Client: The target is a flavodoxin family protein from Fusobacteriaceae, with this sequence: MTDRTLVVYSSLTGNTKAVAEKIFDIIEGDKEIVSINNIKNVDTDNFQKIIIGFWVDKGTADKRTKDFIKTLSNKKIAFLGTLGADPESQHGNDVRERVSKLCSEKNTLLGGFLCRGKIDPKLVEKMGKFPFKLVHPLTPERLARIEAAKSHPNEKDFLEAQEYFKNIL

The starting nanobody is: QVQLVESGGGLVRPGGSLRLSCAASGSSIIPFSMGWYRQAPGKQRELVARISRDGSTNYADSVKGRFTISRDNAKNAVYLQMNSLKPEDTAVYYCNAIYLGRHVLPYWGQGTQVTVSS

Here is the predicted structure of the unmutated complex.
Amino acid sequence: MTDRTLVVYSSLTGNTKAVAEKIFDIIEGDKEIVSINNIKNVDTDNFQKIIIGFWVDKGTADKRTKDFIKTLSNKKIAFLGTLGADPESQHGNDVRERVSKLCSEKNTLLGGFLCRGKIDPKLVEKMGKFPFKLVHPLTPERLARIEAAKSHPNEKDFLEAQEYFKNIL
Amino acid sequence: QVQLVESGGGLVRPGGSLRLSCAASGSSIIPFSMGWYRQAPGKQRELVARISRDGSTNYADSVKGRFTISRDNAKNAVYLQMNSLKPEDTAVYYCNAIYLGRHVLPYWGQGTQVTVSS
């Protein structure tokens, strides 16, 4: 008797969706995948395991993801998140801690994975223009971060996520 | 990799007190968020209390004001002081550690039985 698994993802530019789909592929047993946009069409009471995919907003999960987690209780939860920064940076550590706290307040946390993802090219173009240039200047550090993220998520990221989730599910 | 061993469970009458201990070995608990969960027969495992790396705490509504979680990083241990025990607190209590490194990794103890009965 195995738990039924729901994968719910919130994806701004497709990064999170891509990783969530790769994780979905390796899940054994009864499973469904849904965008958070369509979560109201799914009865979460039918699922004992919920894998939650989010994009990082303001150092934590995006608002829709945080609101969804707060509706859950007594579930087994794992998370995946995508961000433009190095997942092993202090920023990545802060995200893991904040989301882990949220997922463990009323639920059992199985684990969590952060993955680098490319920054929206349209946002990068806007950041180089007035007035964003004045408020959020494109420092050498920011430009290096944007460049480093361009190739992500990639096949190595997908394989790492799949291996991680095979071990915790 | 951390190993967790619970102790301090037992039989106690309603209104009584117990102190659970969780001894950690193999790694320091400093980088871990620590917690206590419980599972009664026929029920799902539920959170009882959690204490973050910075010492902030979170409690299930059913135990607020009666239970206190604490951690002693120097002794590599976590405690649950349980006061004003009720029959509904009867369960196996599990220590949990969540490693907050590159990947989030949970670890569990084997559990200790708490029975609250007349």

Consultant: All structures and binding effects discussed here are predicted by a model, and none is an experimental measurement.

Client: Numbering the nanobody sequentially along its chain, what does V104→P in CDR3 do?

Consultant: Predicted affinity is lower. The binder's V104 rests against target residues F79, R96, G111 and G112. Its backbone hydrogen-bonds to Y164 and to the backbone of G112, in a target strand. Proline has no amide hydrogen to donate and restricts the backbone, so it probably fits this arrangement poorly. The mutant cannot be placed confidently on the target, so that remains an inference.

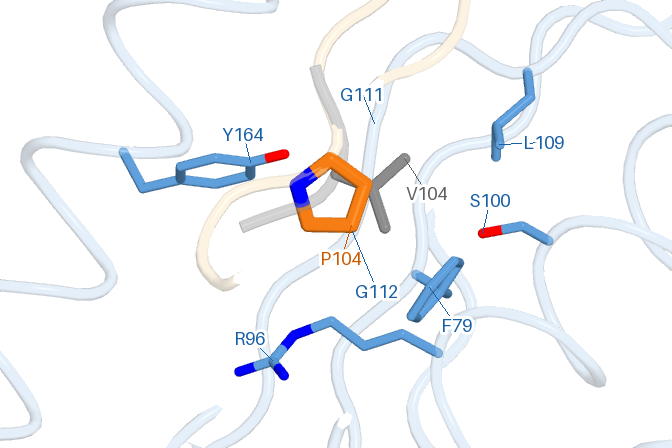
V104→P beside target residues including F79, G112 and Y164, with the old side chain gray, the new one orange and the target's residues blue. Dashes in these pictures mark polar contacts in a single prediction; only those that persist from model to model count as bonds in the text.

Client: What about its neighbor, L105→I?

Consultant: Predicted affinity is essentially unchanged. The binder's L105 only grazes the target's Y164, and isoleucine makes no lasting contact. With so little interaction to lose, the position seems indifferent to this change of shape. The starting design remains the current lead.

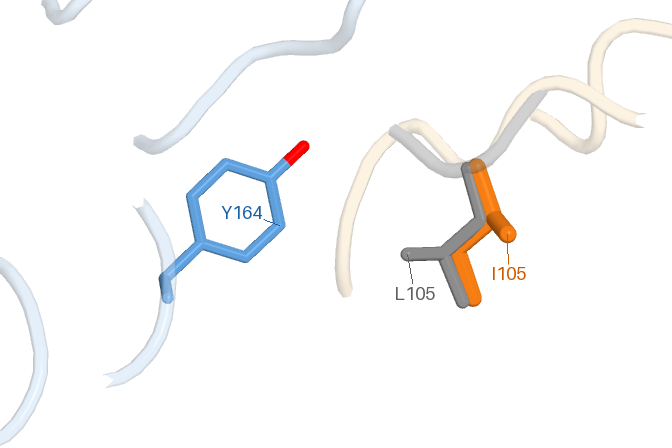
L105→I with the target's Y164.

Client: How does S52→N in CDR2 fare?

Consultant: This mutant has higher predicted affinity and becomes the current lead. Serine and asparagine both just brush K101 on a target helix, so the direct contact does not explain the gain. Nearby, the binder's N58 acquires a hydrogen bond to the backbone of the target's E105. The substitution may help by settling CDR2 against the helix.

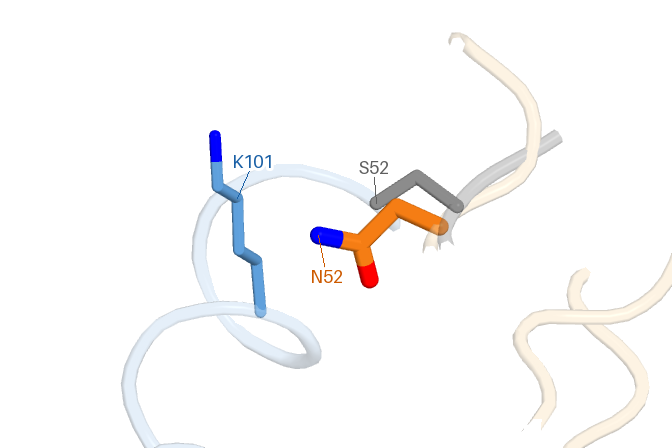
S52→N with the target's K101.

Client: With N52 carried forward, what happens with P106→I in CDR3?

Consultant: Predicted affinity drops. The binder's P106 lies against the target's L110. Isoleucine reaches L109 and G111 as well, but the binder's V104 loses the contact it has with L109 in the current lead. The new side chain may be crowding its neighbor, so touching more of the target need not mean a better fit.

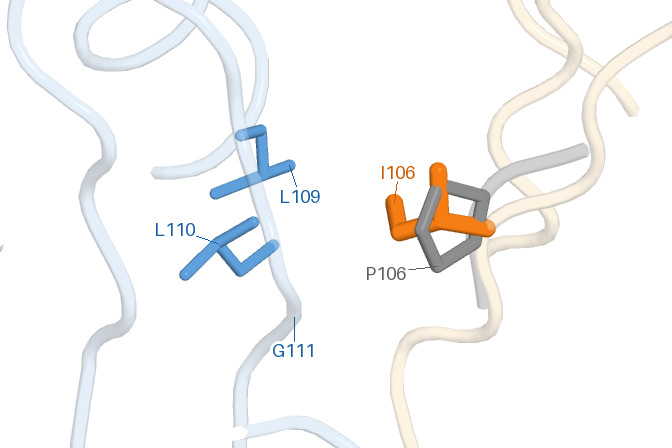
P106→I with the target's L109, L110 and G111.

Client: And I98→W, also in CDR3?

Consultant: Predicted affinity is far lower. The binder's I98 makes a hydrophobic contact with the target's L109, and with tryptophan there is no reliable model of the complex. Both side chains are hydrophobic, so the likely problem is that the broad, rigid indole needs more room than this spot offers.

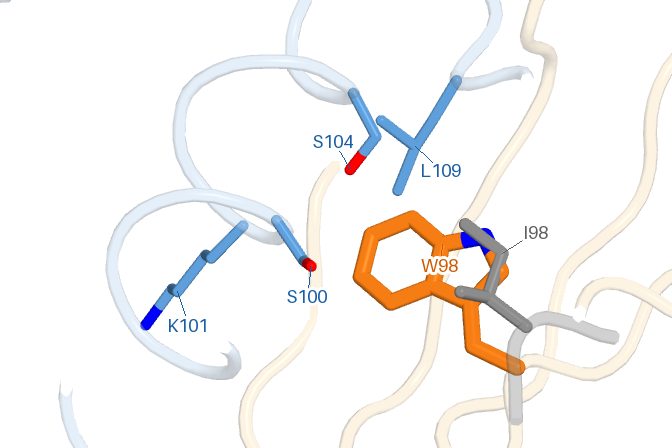
I98→W with the target's S100, K101, S104 and L109.

Client: What does N58→Y do in CDR2?

Consultant: It lowers predicted affinity sharply. The binder's N58 sits against the target's E105 and hydrogen-bonds to its backbone. Tyrosine can form hydrogen bonds too, but its hydroxyl lies at the far end of a ring and probably cannot stand in for the short amide. The mutant's position on the target is too uncertain to check this.

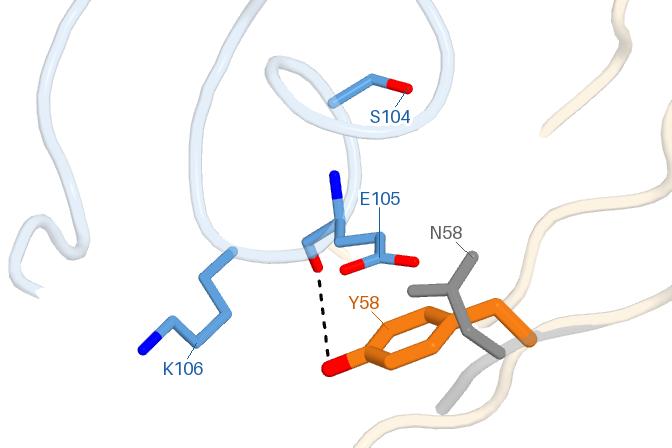
N58→Y with the target's S104, E105 and K106.

Client: Suppose CDR3 takes G101→L.

Consultant: The result is much lower predicted affinity. The binder's G101 hydrogen-bonds through its backbone to the target's R96. Glycine allows a close approach and backbone angles that other residues find costly. Leucine could clash with the helix or distort the loop, though without a dependable bound structure these cannot be told apart.

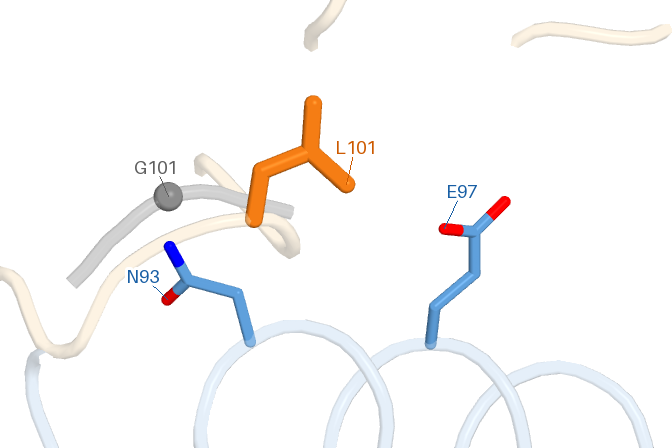
G101→L with the target's N93 and E97.

Client: How about I98→F?

Consultant: Here too, predicted affinity falls a long way. No convincing complex emerges to show what replaces the contact between the binder's isoleucine and the target's L109. Phenylalanine is smaller than tryptophan and fares similarly, which suggests that this spot suits a compact aliphatic side chain better than an aromatic ring.

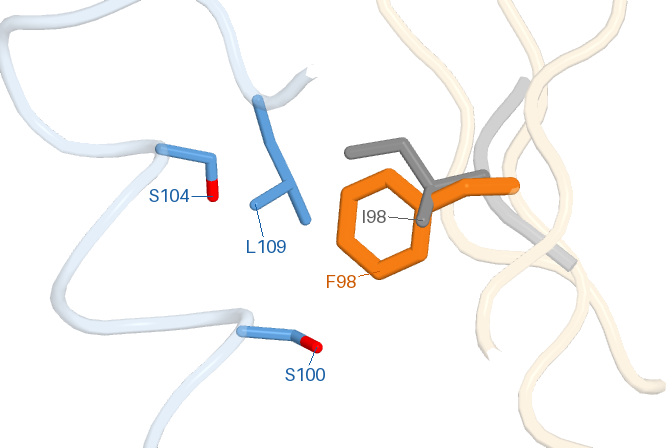
I98→F with the target's S100, S104 and L109.

Client: What comes of P106→W?

Consultant: Predicted affinity is far lower than for the current lead. The binder's proline makes a compact contact with the target's L110, while the tryptophan mutant finds no well-defined way to sit on the target. Together with the milder setback from isoleucine, this points to limited room at position 106.

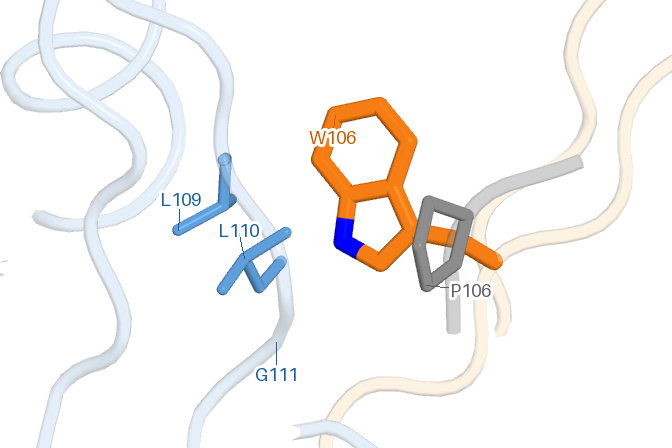
P106→W with the target's L109, L110 and G111.

Client: And H103→F in CDR3?

Consultant: There is no real change in predicted affinity. The binder's H103 lies against the target's aromatic F113 and Y164, and phenylalanine keeps the same partners. Either flat ring appears to serve, and extra hydrophobicity alone brings no evident benefit. The current lead keeps its histidine.

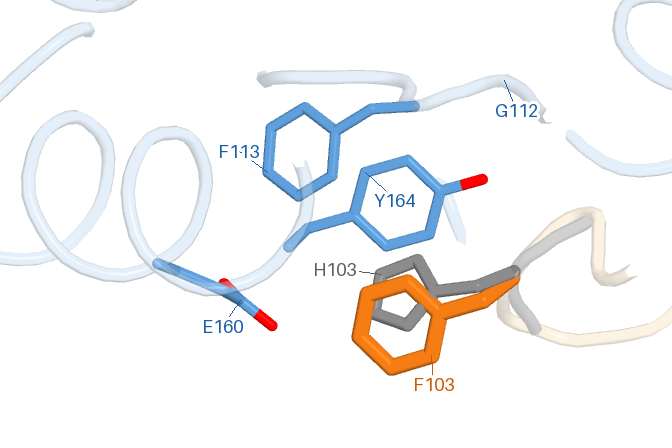
H103→F with the target's G112, F113, E160 and Y164.

Client: What is the effect of V104→L?

Consultant: Predicted affinity goes down steeply. In the current lead, the binder's V104 nestles among the target's F79, R96, L109, G111 and G112, with backbone hydrogen bonds to G112 and Y164. Leucine could in principle keep those bonds, but it is longer and branches farther from the backbone. The model cannot dock it with confidence. Taken with proline, this suggests that both the shape and the backbone geometry of valine matter.

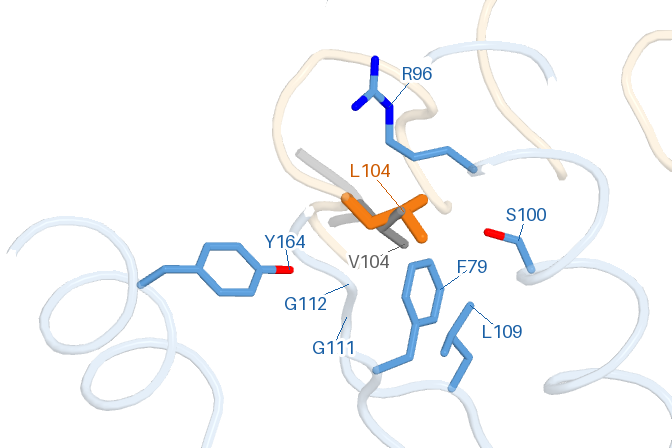
V104→L with target residues including F79, L109, G112 and Y164.

Client: What about R50→K in CDR2?

Consultant: The mutant has much lower predicted affinity. The binder's R50 leans on the target's S104 and hydrogen-bonds to it, whereas lysine yields no trustworthy bound arrangement. Since the positive charge is preserved, the contact probably depends on arginine's longer reach or its flat guanidinium group.

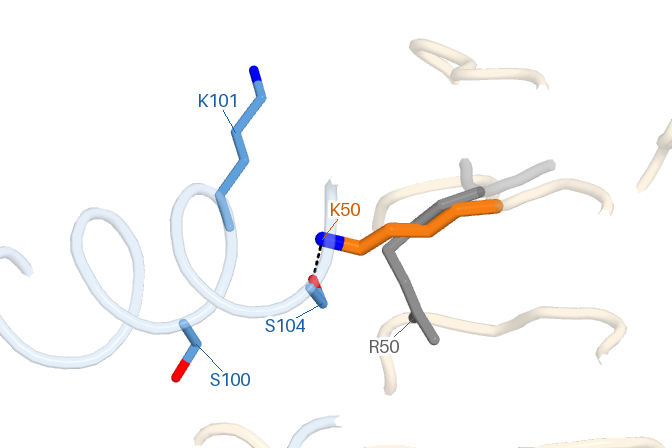
R50→K with the target's S100, K101 and S104.

Client: How does H103→Y compare?

Consultant: Predicted affinity is higher, and this mutant becomes the current lead. Tyrosine keeps the ring contacts with the target's F113 and Y164 and adds a hydrogen bond to the target's E160. Phenylalanine offers the same ring without the hydroxyl and makes no difference, so the hydroxyl is the likely source of the gain.

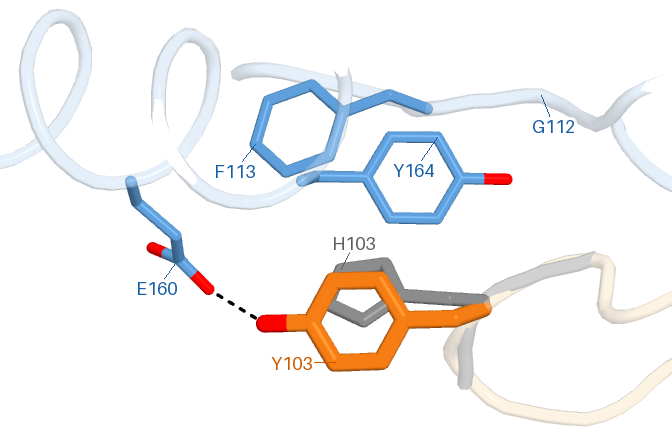
H103→Y with the target's G112, F113, E160 and Y164.

Client: On top of N52 and Y103, what does F32→L in CDR1 do?

Consultant: It makes predicted affinity far higher, giving a new current lead. The binder's F32 has no persistent contact with the target, but leucine settles against E97 and S100 on the target helix. The smaller, more adaptable side chain may let the two surfaces seat differently.

Contacts elsewhere shift too. The binder's D54 gains a salt bridge with the target's K101. Framework residue L47 leaves the target's E105 for K106 and gains a backbone hydrogen bond to N74. Meanwhile, the binder's N58 and V104 lose their hydrogen bonds to the backbones of the target's E105 and G112, respectively. The benefit may come from this whole rearrangement.

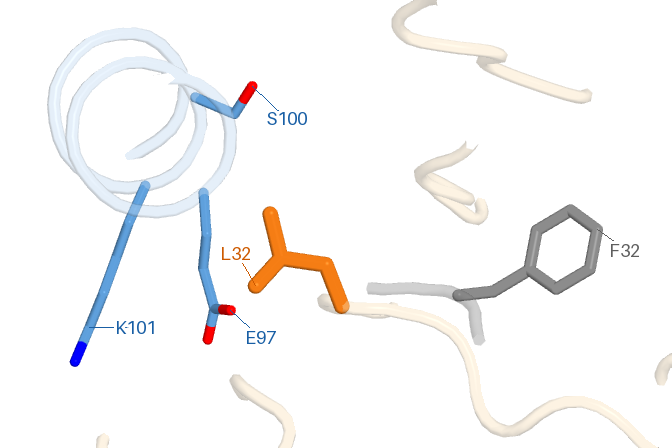
F32→L with the target's E97, S100 and K101.

Client: With L32 in place, what about P106→V?

Consultant: Predicted affinity stays about level, so the current lead keeps proline. Valine touches the target's L110 just as proline does. The binder's V104 regains its backbone bond with the target's G112 but loses contact with L109. The binder's L32 trades the target's S100 for K101, and L47 loses its bond to the target's N74. These changes seem to cancel out. Valine's modest size may be why it is tolerated, although isoleucine and tryptophan were tried in an earlier lead.

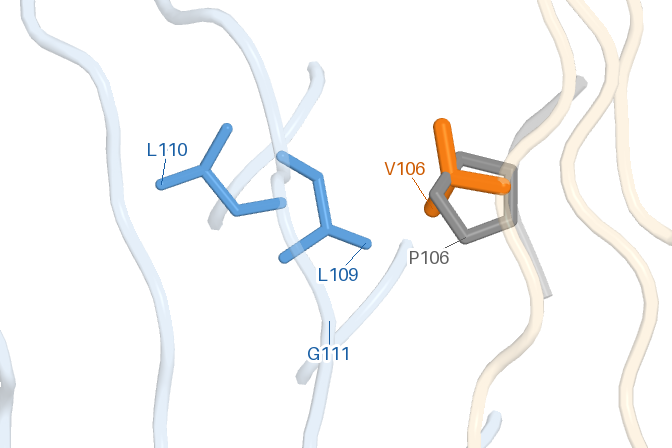
P106→V with the target's L109, L110 and G111.

Client: Which design is best overall?

Consultant: The one carrying F32→L + S52→N + H103→Y. Its predicted affinity is far higher than the starting design's, and its interface is modelled with confidence. Its sequence is: QVQLVESGGGLVRPGGSLRLSCAASGSSIIPLSMGWYRQAPGKQRELVARINRDGSTNYADSVKGRFTISRDNAKNAVYLQMNSLKPEDTAVYYCNAIYLGRYVLPYWGQGTQVTVSS

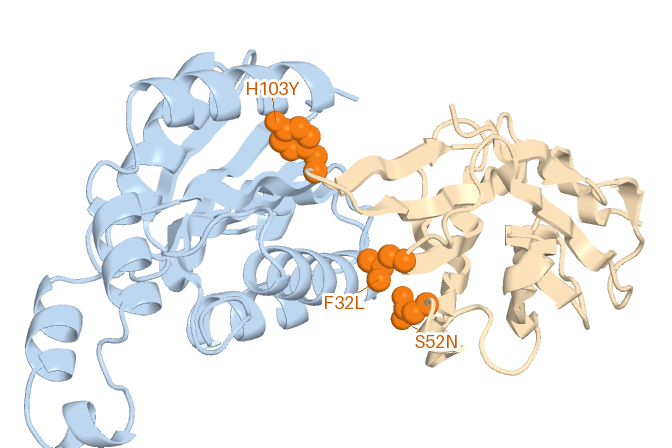
The whole final complex, with the target pale blue, the binder pale orange and the side chains that differ from the start shown as orange spheres.

Client: What does this target want from a binder?

Consultant: The predictions favor a closely fitted CDR3 over the target's L109 to F113 stretch and nearby R96. On the binder, that means isoleucine at 98, glycine at 101, valine at 104 and a compact proline or valine at 106. Position 103 suits a ring against the target's F113 and Y164. Tyrosine does best there, although its hydrogen bond to the target's E160 does not persist in the final model.

Along the target helix from R96 to E105, the predictions favor binder leucine at 32, arginine at 50 and asparagine at 52 and 58. The binder's R53, D54 and R102 form salt bridges with the target's E97, K101 and E88, respectively, and framework residues Y37 and W108 rest on the target's T108. None of those positions was varied, so their importance is less certain.

The predictions argue against aromatic rings at binder positions 32, 58 and 98, leucine at 101, isoleucine or tryptophan at 106, and proline or leucine at 104. Even conservative substitutions such as R50→K can be costly. At the closely fitted positions, matching shape and hydrogen-bond geometry appears to matter more than adding hydrophobic bulk.